The target was a polymerase nucleotidyl transferase domain-containing protein from the DPANN group, possibly a single domain of it, with this sequence: MGWREDLDRFRGLVEKEYSPEKIILFGSRARGDEFTDSDVDLLIVSEKFENMSFRERMIKMQFLWEGDELLEALCYTPDEFEKKKRQFGIVKKGVEEGIAI

The starting design was an 84-residue helical minibinder: NKMTEKNEKKEVKEIIKLLKKNGFKDSDLKKFERLYLSDEDSDKEIIKLLPKLIKSAKKKSKKIKKFLKRLRHVFTKLYIRKNQ

Predicted complex (target, then binder):
């Protein structure tokens, strides 16, 4: 099963459990210049992350991911996301270069 | 904070349950649990422990090996971001 099919399945699970306002694919797989072993890089925005640490959020996503690739899922509440997207860094670049899925 | 600590305890119990079901030694699981719940920054120590578990997983399950590699990836990213 290819990484896009694995991502579609993952998205469905995240939608069911976290009702995300936004999921953005970014990095090499959004640009189309990935290697086979490149990460799948995601920004996930949900109010349901409010009482979870950043570590807990990332680990929960690993339980849902079934692909062969390594997943980097950066998970934010809407308030955290709005603040982070205005700062230099990975979130701003992800919003500018990423693909909403 | 108090909610984050409660959630971390639940999370590590889920990980331990999965690893114990797959036959990992209790001594390794207790060490992982202690490091996971440490008040001090233990990400580096967890990163050092996980290769030992990954090697042990070669005979147990390809699925559990992949999960342990994903855990190592998470702790590596957390460590890098905290120390940048």
């Amino acid at each position: 099963m290819g990484w896009r099919e694995d991502l579609d399945r993952f998205r469905g699970l995240v939608e069911k459990e976290y009702s995300p306002e936004k999921i953005i694919l970014f990095g090499s797989r959004a640009r189309g210049d990935e290697f086979t072993d490149s990460d799948v890089d995601l920004l996930i925005v949900s109010e349901k992350f409010e009482n979870m640490s950043f570590r807990e959020r990332m680990i929960k996503m690993q339980f849902l991911w079934e692909g062969d690739e390594l997943l980097e899922a950066l998970c934010y509440t809407p308030d955290e996301f709005e603040k982070k997207k205005r700062q230099f860094g990975i979130v701003k670049k992800g919003v500018e270069e990423g693909i909403a899925i | 904070n108090k909610m984050t600590e409660k959630n971390e305890k639940k999370e590590v119990k889920e990980i331990i349950k999965l690893l114990k079901k797959n036959g990992f030694k209790d001594s390794d699981l207790k060490k992982f649990e202690r490091l996971y719940l440490s008040d001090e920054d233990s990400d580096k120590e967890i990163i050092k422990l996980l290769p030992k578990l990954i090697k042990s997983a070669k005979k147990k399950s390809k699925k559990i090996k992949k999960f342990l590699k994903r855990l190592r990836h998470v702790f590596t990213k957390l460590y890098i971001r905290k120390n940048q």

The site centered on a target helix presenting nonpolar F54, M58, I59 and F63 among polar R55, E56, K60 and Q62. It was flanked by loop residues, including D39, N51 and W65, and a strand bearing E72. The binder met it with helices 1, 2 and 4. All structures and binding outcomes here were computed, and none was measured in the laboratory. Each design was compared with the parent sequence, the best found up to that point.

## Design 1: positions 36 and 70

Two mutations were combined, Y to R at position 36 and R to I at position 70. In helix 2, Y36 had lain against target R55 and I59, with a backbone hydrogen bond to R55. In helix 4, R70 had touched target Q62 and W65 and hydrogen-bonded to the W65 backbone. The design was predicted to bind much more weakly. No reliable complex emerged, and either mutation could have been responsible.

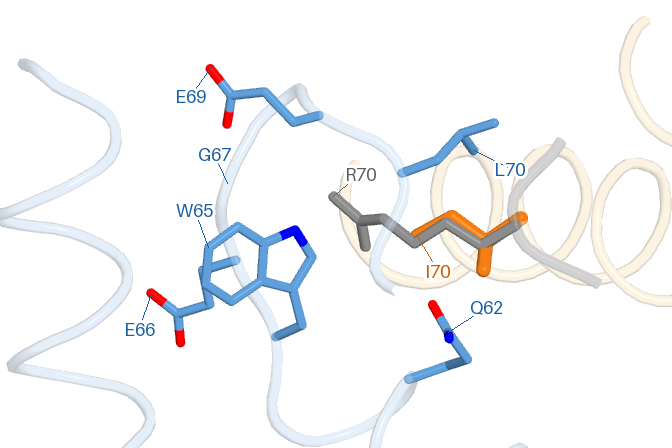
R to I at position 70 near target Q62 and W65, with the old side chain gray, the new one orange and target residues blue. Here and below, any dashes link polar atoms that lie close in one sampled model; the description keeps to bonds found in a majority of the models.

## Design 2: positions 73 and 75

Helix 4 received H to N at position 73 and F to E at position 75. H73 had hydrogen-bonded to target D39 and touched L70, while F75 had rested on target R55 and I59. Together, the mutations were expected to hurt. The binder shifted, and N73 only grazed target L70. E75 touched target M58 and formed a salt bridge with R55, but binder E8 lost its own bridge to R55. The new charge pair may have been poor compensation for the lost ring and hydrogen bond.

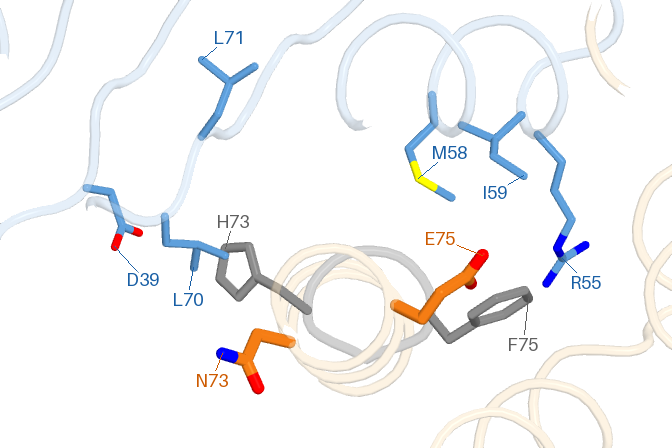
H to N at position 73 and F to E at position 75, with target D39, R55, I59 and L70.

## Design 3: position 70

R to I at position 70 was made alone, replacing the arginine that reached target Q62 and W65. Much weaker binding was predicted, with no dependable placement of the binder. This mutation was therefore sufficient for a loss like that of design 1. Isoleucine cannot form a side-chain hydrogen bond, and its branched shape may have fitted this polar edge poorly.

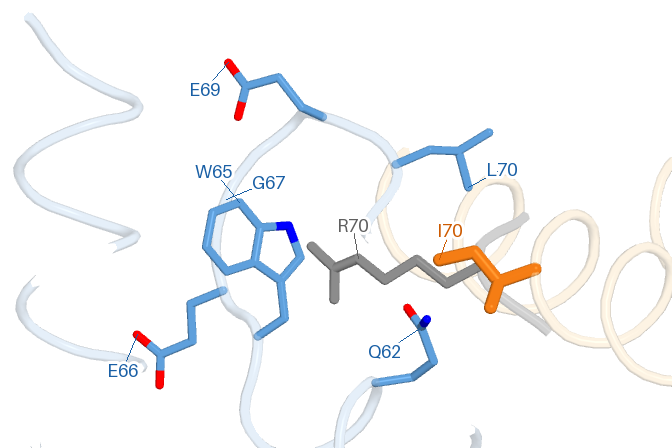
R to I at position 70, beside target Q62 and W65.

## Design 4: positions 15 and 78

This design paired I to W at position 15 with L to Q at position 78. I15, in helix 1, had touched target F63, and L78, in helix 4, had touched target R55. The pair was expected to hurt severely, and the binding arrangement became uncertain. Tryptophan may have crowded its neighbors, or glutamine may have been too polar for leucine's place.

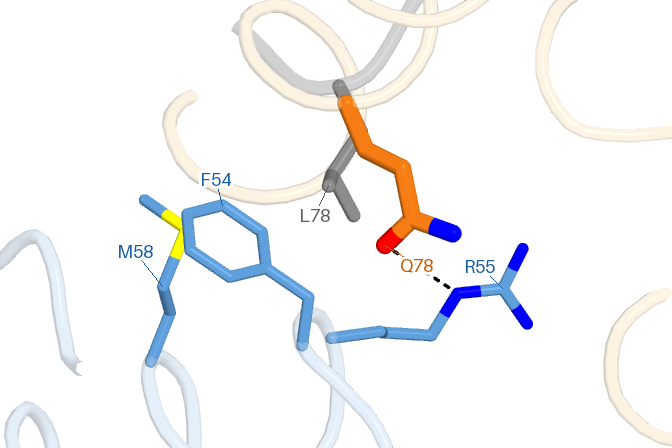
L to Q at position 78, near target F54, R55 and M58.

## Design 5: positions 7 and 67

The mutations were N to E at position 7 and F to H at position 67. In helix 1, N7 had hydrogen-bonded to target E56 and the N51 backbone. In helix 4, F67 had leaned on target F63. Predicted binding fell sharply, leaving no trustworthy complex to inspect. Glutamate could have repelled target E56, and histidine offered F63 a more polar partner, but their effects were not separated.

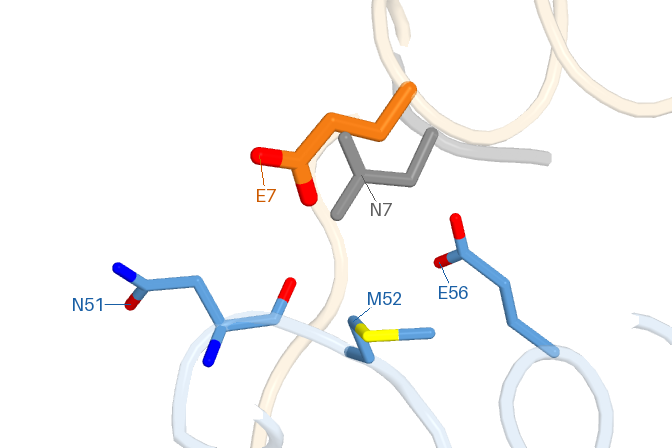
N to E at position 7, near target N51 and E56.

## Design 6: position 75

F to P at position 75 replaced the ring lying against target R55 and I59. This design was predicted to bind far more weakly and could not be placed with confidence. Proline lacks the backbone NH needed for helical hydrogen bonding, so it probably disturbed helix 4 as well as removing a broad contact.

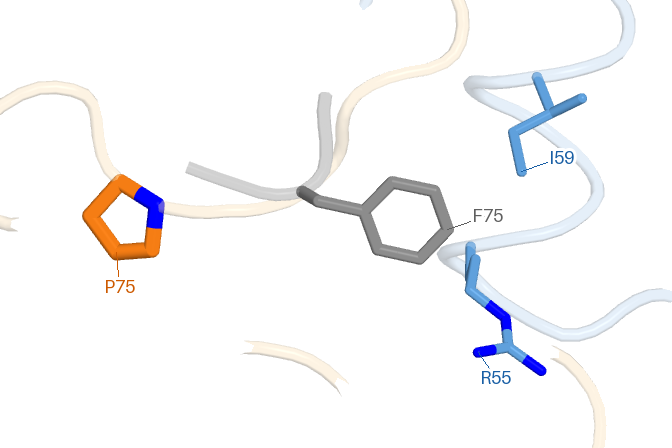
F to P at position 75 near target R55 and I59, with the variant laid onto the parent's pose.

## Design 7: position 77

K to T at position 77 removed a helix 4 lysine that formed a salt bridge with target E72. Predicted binding was essentially unchanged, and the parent sequence was kept. T77 touched target M58 instead, and binder H73 lost its hydrogen bond to target D39. The lysine's bridge appeared dispensable, perhaps because binder R81 also paired with E72.

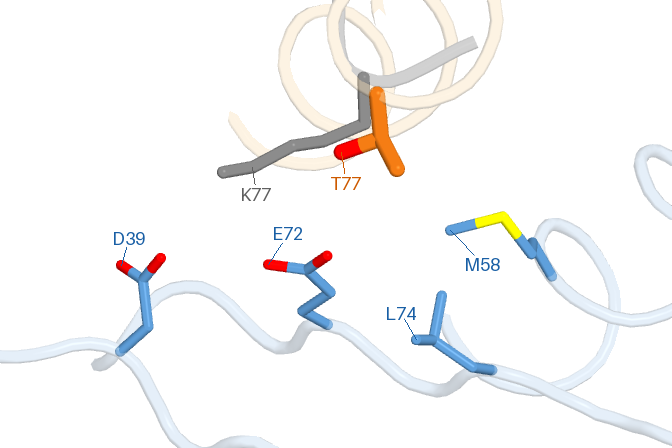
K to T at position 77, with target M58 and E72.

## Design 8: position 73

H to L at position 73 replaced the histidine that contacted target D39 and L70. The mutation was expected to make little difference and was not retained. L73 gave up the hydrogen bond but stayed against target L70, suggesting that nonpolar contact could serve about equally well here.

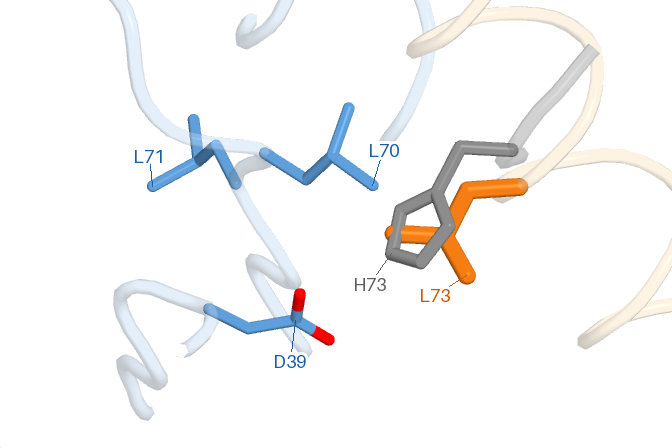
H to L at position 73, beside target D39 and L70.

## Design 9: position 3

Near the start of helix 1, M to Q at position 3 altered a residue resting on target N51. The design was predicted to bind more tightly and became the parent sequence. Q3 only brushed N51, so the contacts did not explain the gain. A polar amide may simply have suited this peripheral position better than methionine.

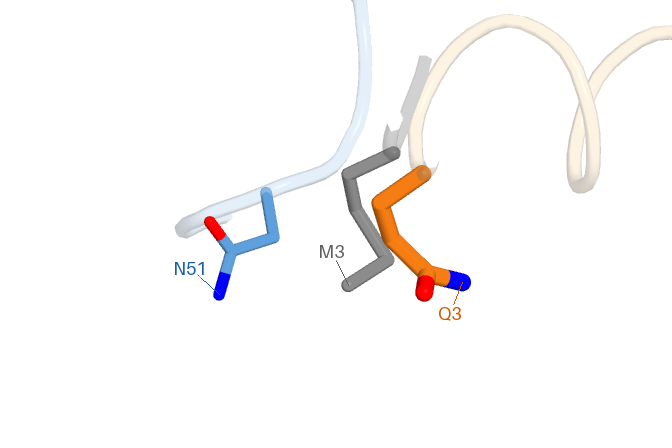
M to Q at position 3, next to target N51.

## Design 10: position 15

I to V at position 15 shortened a side chain touching target F63. Weaker binding was predicted. V15 still reached F63, while binder N7 lost its hydrogen bond to target E56 and binder D43 gained a salt bridge to target R55. With one carbon fewer, valine may have filled the space less snugly.

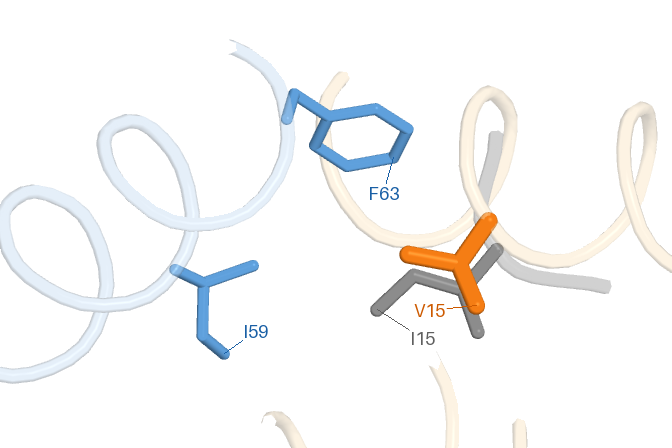
I to V at position 15, near target I59 and F63.

## Design 11: positions 67 and 78

F to S at position 67 accompanied L to R at position 78. In the current parent sequence, F67 touched target Q62 and F63, and L78 touched target F54, R55 and M58. The combination was expected to hurt greatly, and no convincing complex was obtained. Serine removed most of a nonpolar side chain, while arginine could have brought positive charge close to target R55. Either might account for the loss.

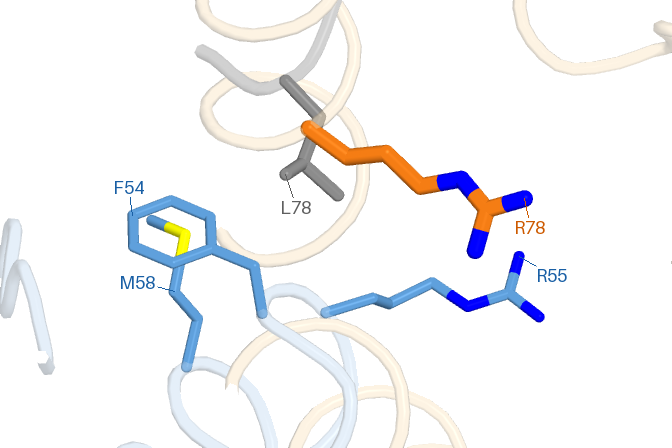
L to R at position 78 near target F54, R55 and M58, with the variant laid onto the parent's pose.

## Design 12: position 36

Y to F at position 36 removed only the hydroxyl from the tyrosine lying against target R55. The design was predicted to bind much more weakly. F36 kept the backbone hydrogen bond to R55 and touched both R55 and I59, although binder N7 lost contact with target E56. The local contacts did not explain so large a drop.

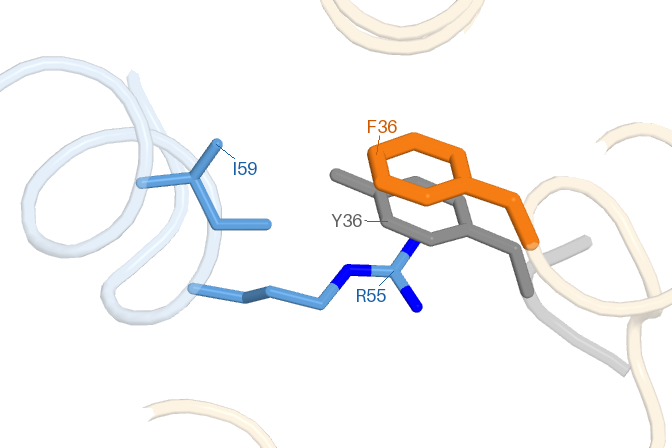
Y to F at position 36, with target R55 and I59.

## Design 13: position 36

Y to K at position 36 exchanged the same ring beside target R55 for a flexible, charged chain. This was expected to hurt substantially. K36 made no consistent contact with the target, and binder E8 lost its salt bridge to R55. Repulsion from R55 may have contributed, but the phenylalanine result suggested a more specific preference for tyrosine.

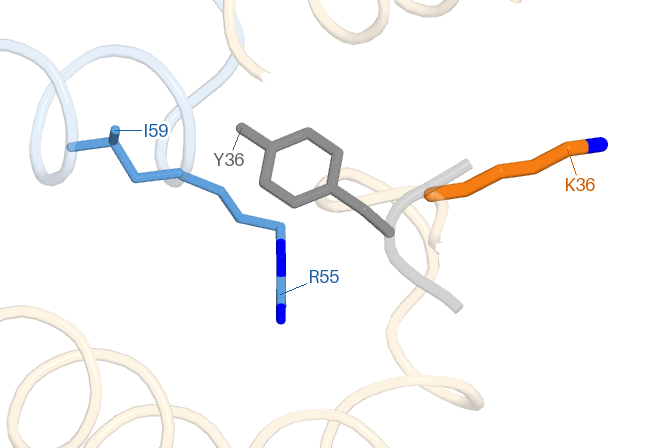
Y to K at position 36, with target R55 and I59.

## Design 14: positions 70 and 73

R to M at position 70 was combined with H to Y at position 73. R70 had hydrogen-bonded to the backbones of target Q62 and W65, and H73 had contacted target D39 and L70. Far weaker binding was predicted. M70 touched Q62 and W65 without those bonds, while Y73 bonded to D39 and lay against target E72 instead of L70. A nonpolar residue at 70 may again have been unsuitable, though the larger ring at 73 could also have been responsible.

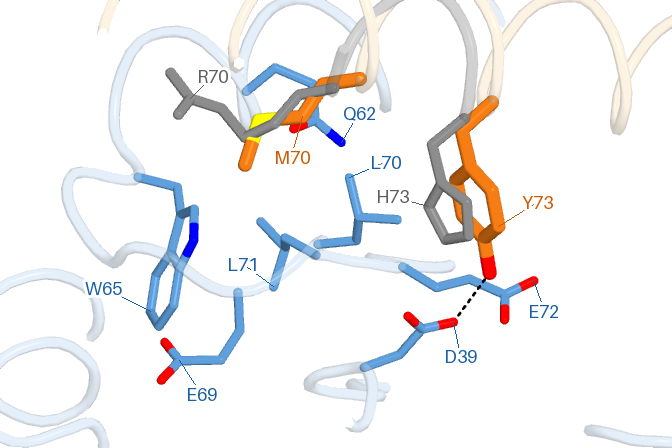
R to M at position 70 and H to Y at position 73, near target D39, Q62, W65 and E72.

## Design 15: positions 7 and 11

Helix 1 received N to K at position 7 and E to K at position 11. N7 had bonded to target N51 and E56, while E11 had touched target I59 and the similarly charged E56. The design was predicted to bind much more weakly. K7 lost both hydrogen bonds, and K11 lay against target E56, I59 and K60 without forming a salt bridge. Reversing the charge may merely have traded repulsion from E56 for repulsion from K60.

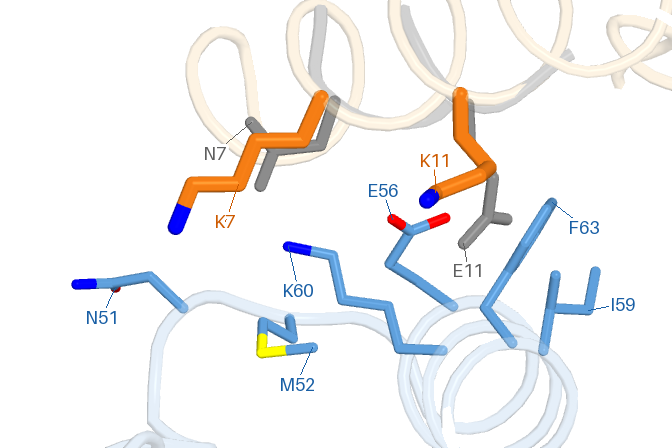
N to K at position 7 and E to K at position 11, near target N51, E56 and K60.

## Design 16: positions 11 and 70

E to F at position 11 was paired with R to S at position 70. E11 had sat against target E56 and I59, and R70 against target Q62 and W65. Much tighter binding was predicted, and this design became the parent sequence. F11 spread across target E56, I59, K60 and F63, while S70 touched only Q62. Binder S42 gained a hydrogen bond to target R55, and binder N7 lost its bond to E56. The ring plausibly relieved charge repulsion and covered nonpolar surface, but neither mutation could be credited alone. Arginine at 70 was evidently not essential in this combination.

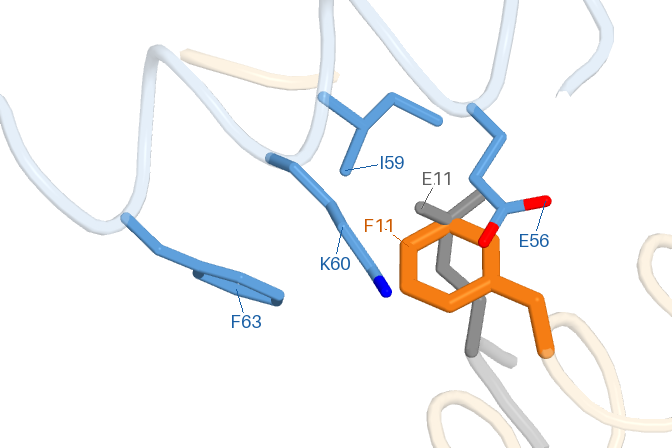
E to F at position 11, with target E56, I59, K60 and F63.

## Design 17: position 14

E to Q at position 14 neutralized a helix 1 residue that had originally paired with target K60 but no longer made a consistent contact. Predicted binding stayed about the same, and the mutation was not kept. Q14 also stayed clear of the target, which probably explained the indifference to charge.

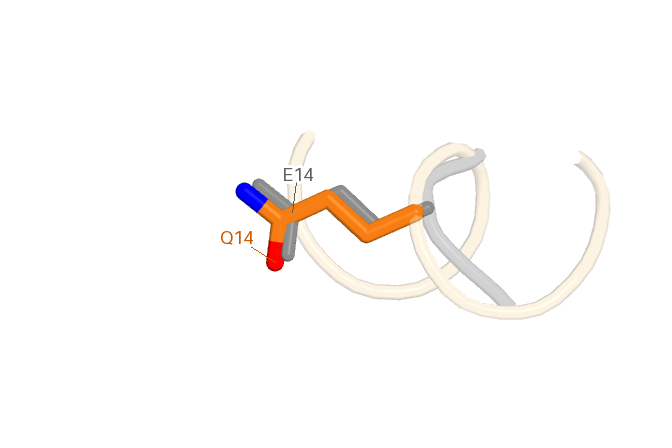
E to Q at position 14, with no target residue close enough to be drawn.

## The final design

The best overall was design 16, carrying M to Q at position 3, E to F at position 11 and R to S at position 70. It had a confidently modelled interface and was predicted to bind much more tightly than the starting design.

Its sequence was: NKQTEKNEKKFVKEIIKLLKKNGFKDSDLKKFERLYLSDEDSDKEIIKLLPKLIKSAKKKSKKIKKFLKSLRHVFTKLYIRKNQ

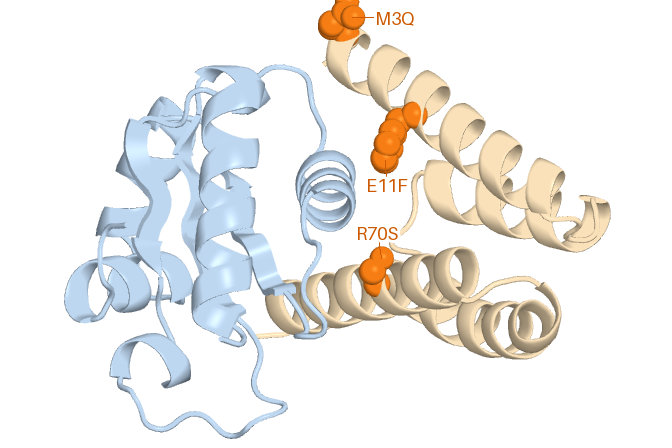
The final complex, with the target pale blue, the binder pale orange and side chains that differ from the start as orange spheres.

The predictions favored nonpolar coverage of the target helix from F54 to F63, supplied by binder F11, F67, L71, V74, F75 and L78. They preferred isoleucine to valine at 15 and tyrosine to phenylalanine or lysine at 36, beside target R55. At the edges, they favored glutamine at 3 and, together with F11, a small serine at 70. Binder N7 retained its bond to the target N51 backbone, and S42 and D43 gave target R55 polar partners. Positions 14, 73 and 77 tolerated glutamine, leucine and threonine, respectively.

The predictions argued against proline at 75 and, in place of the original arginine, isoleucine at 70. Charged residues at 7 and more polar ones at 67, 75 and 78 also appeared unfavorable, although these were tested only alongside other mutations.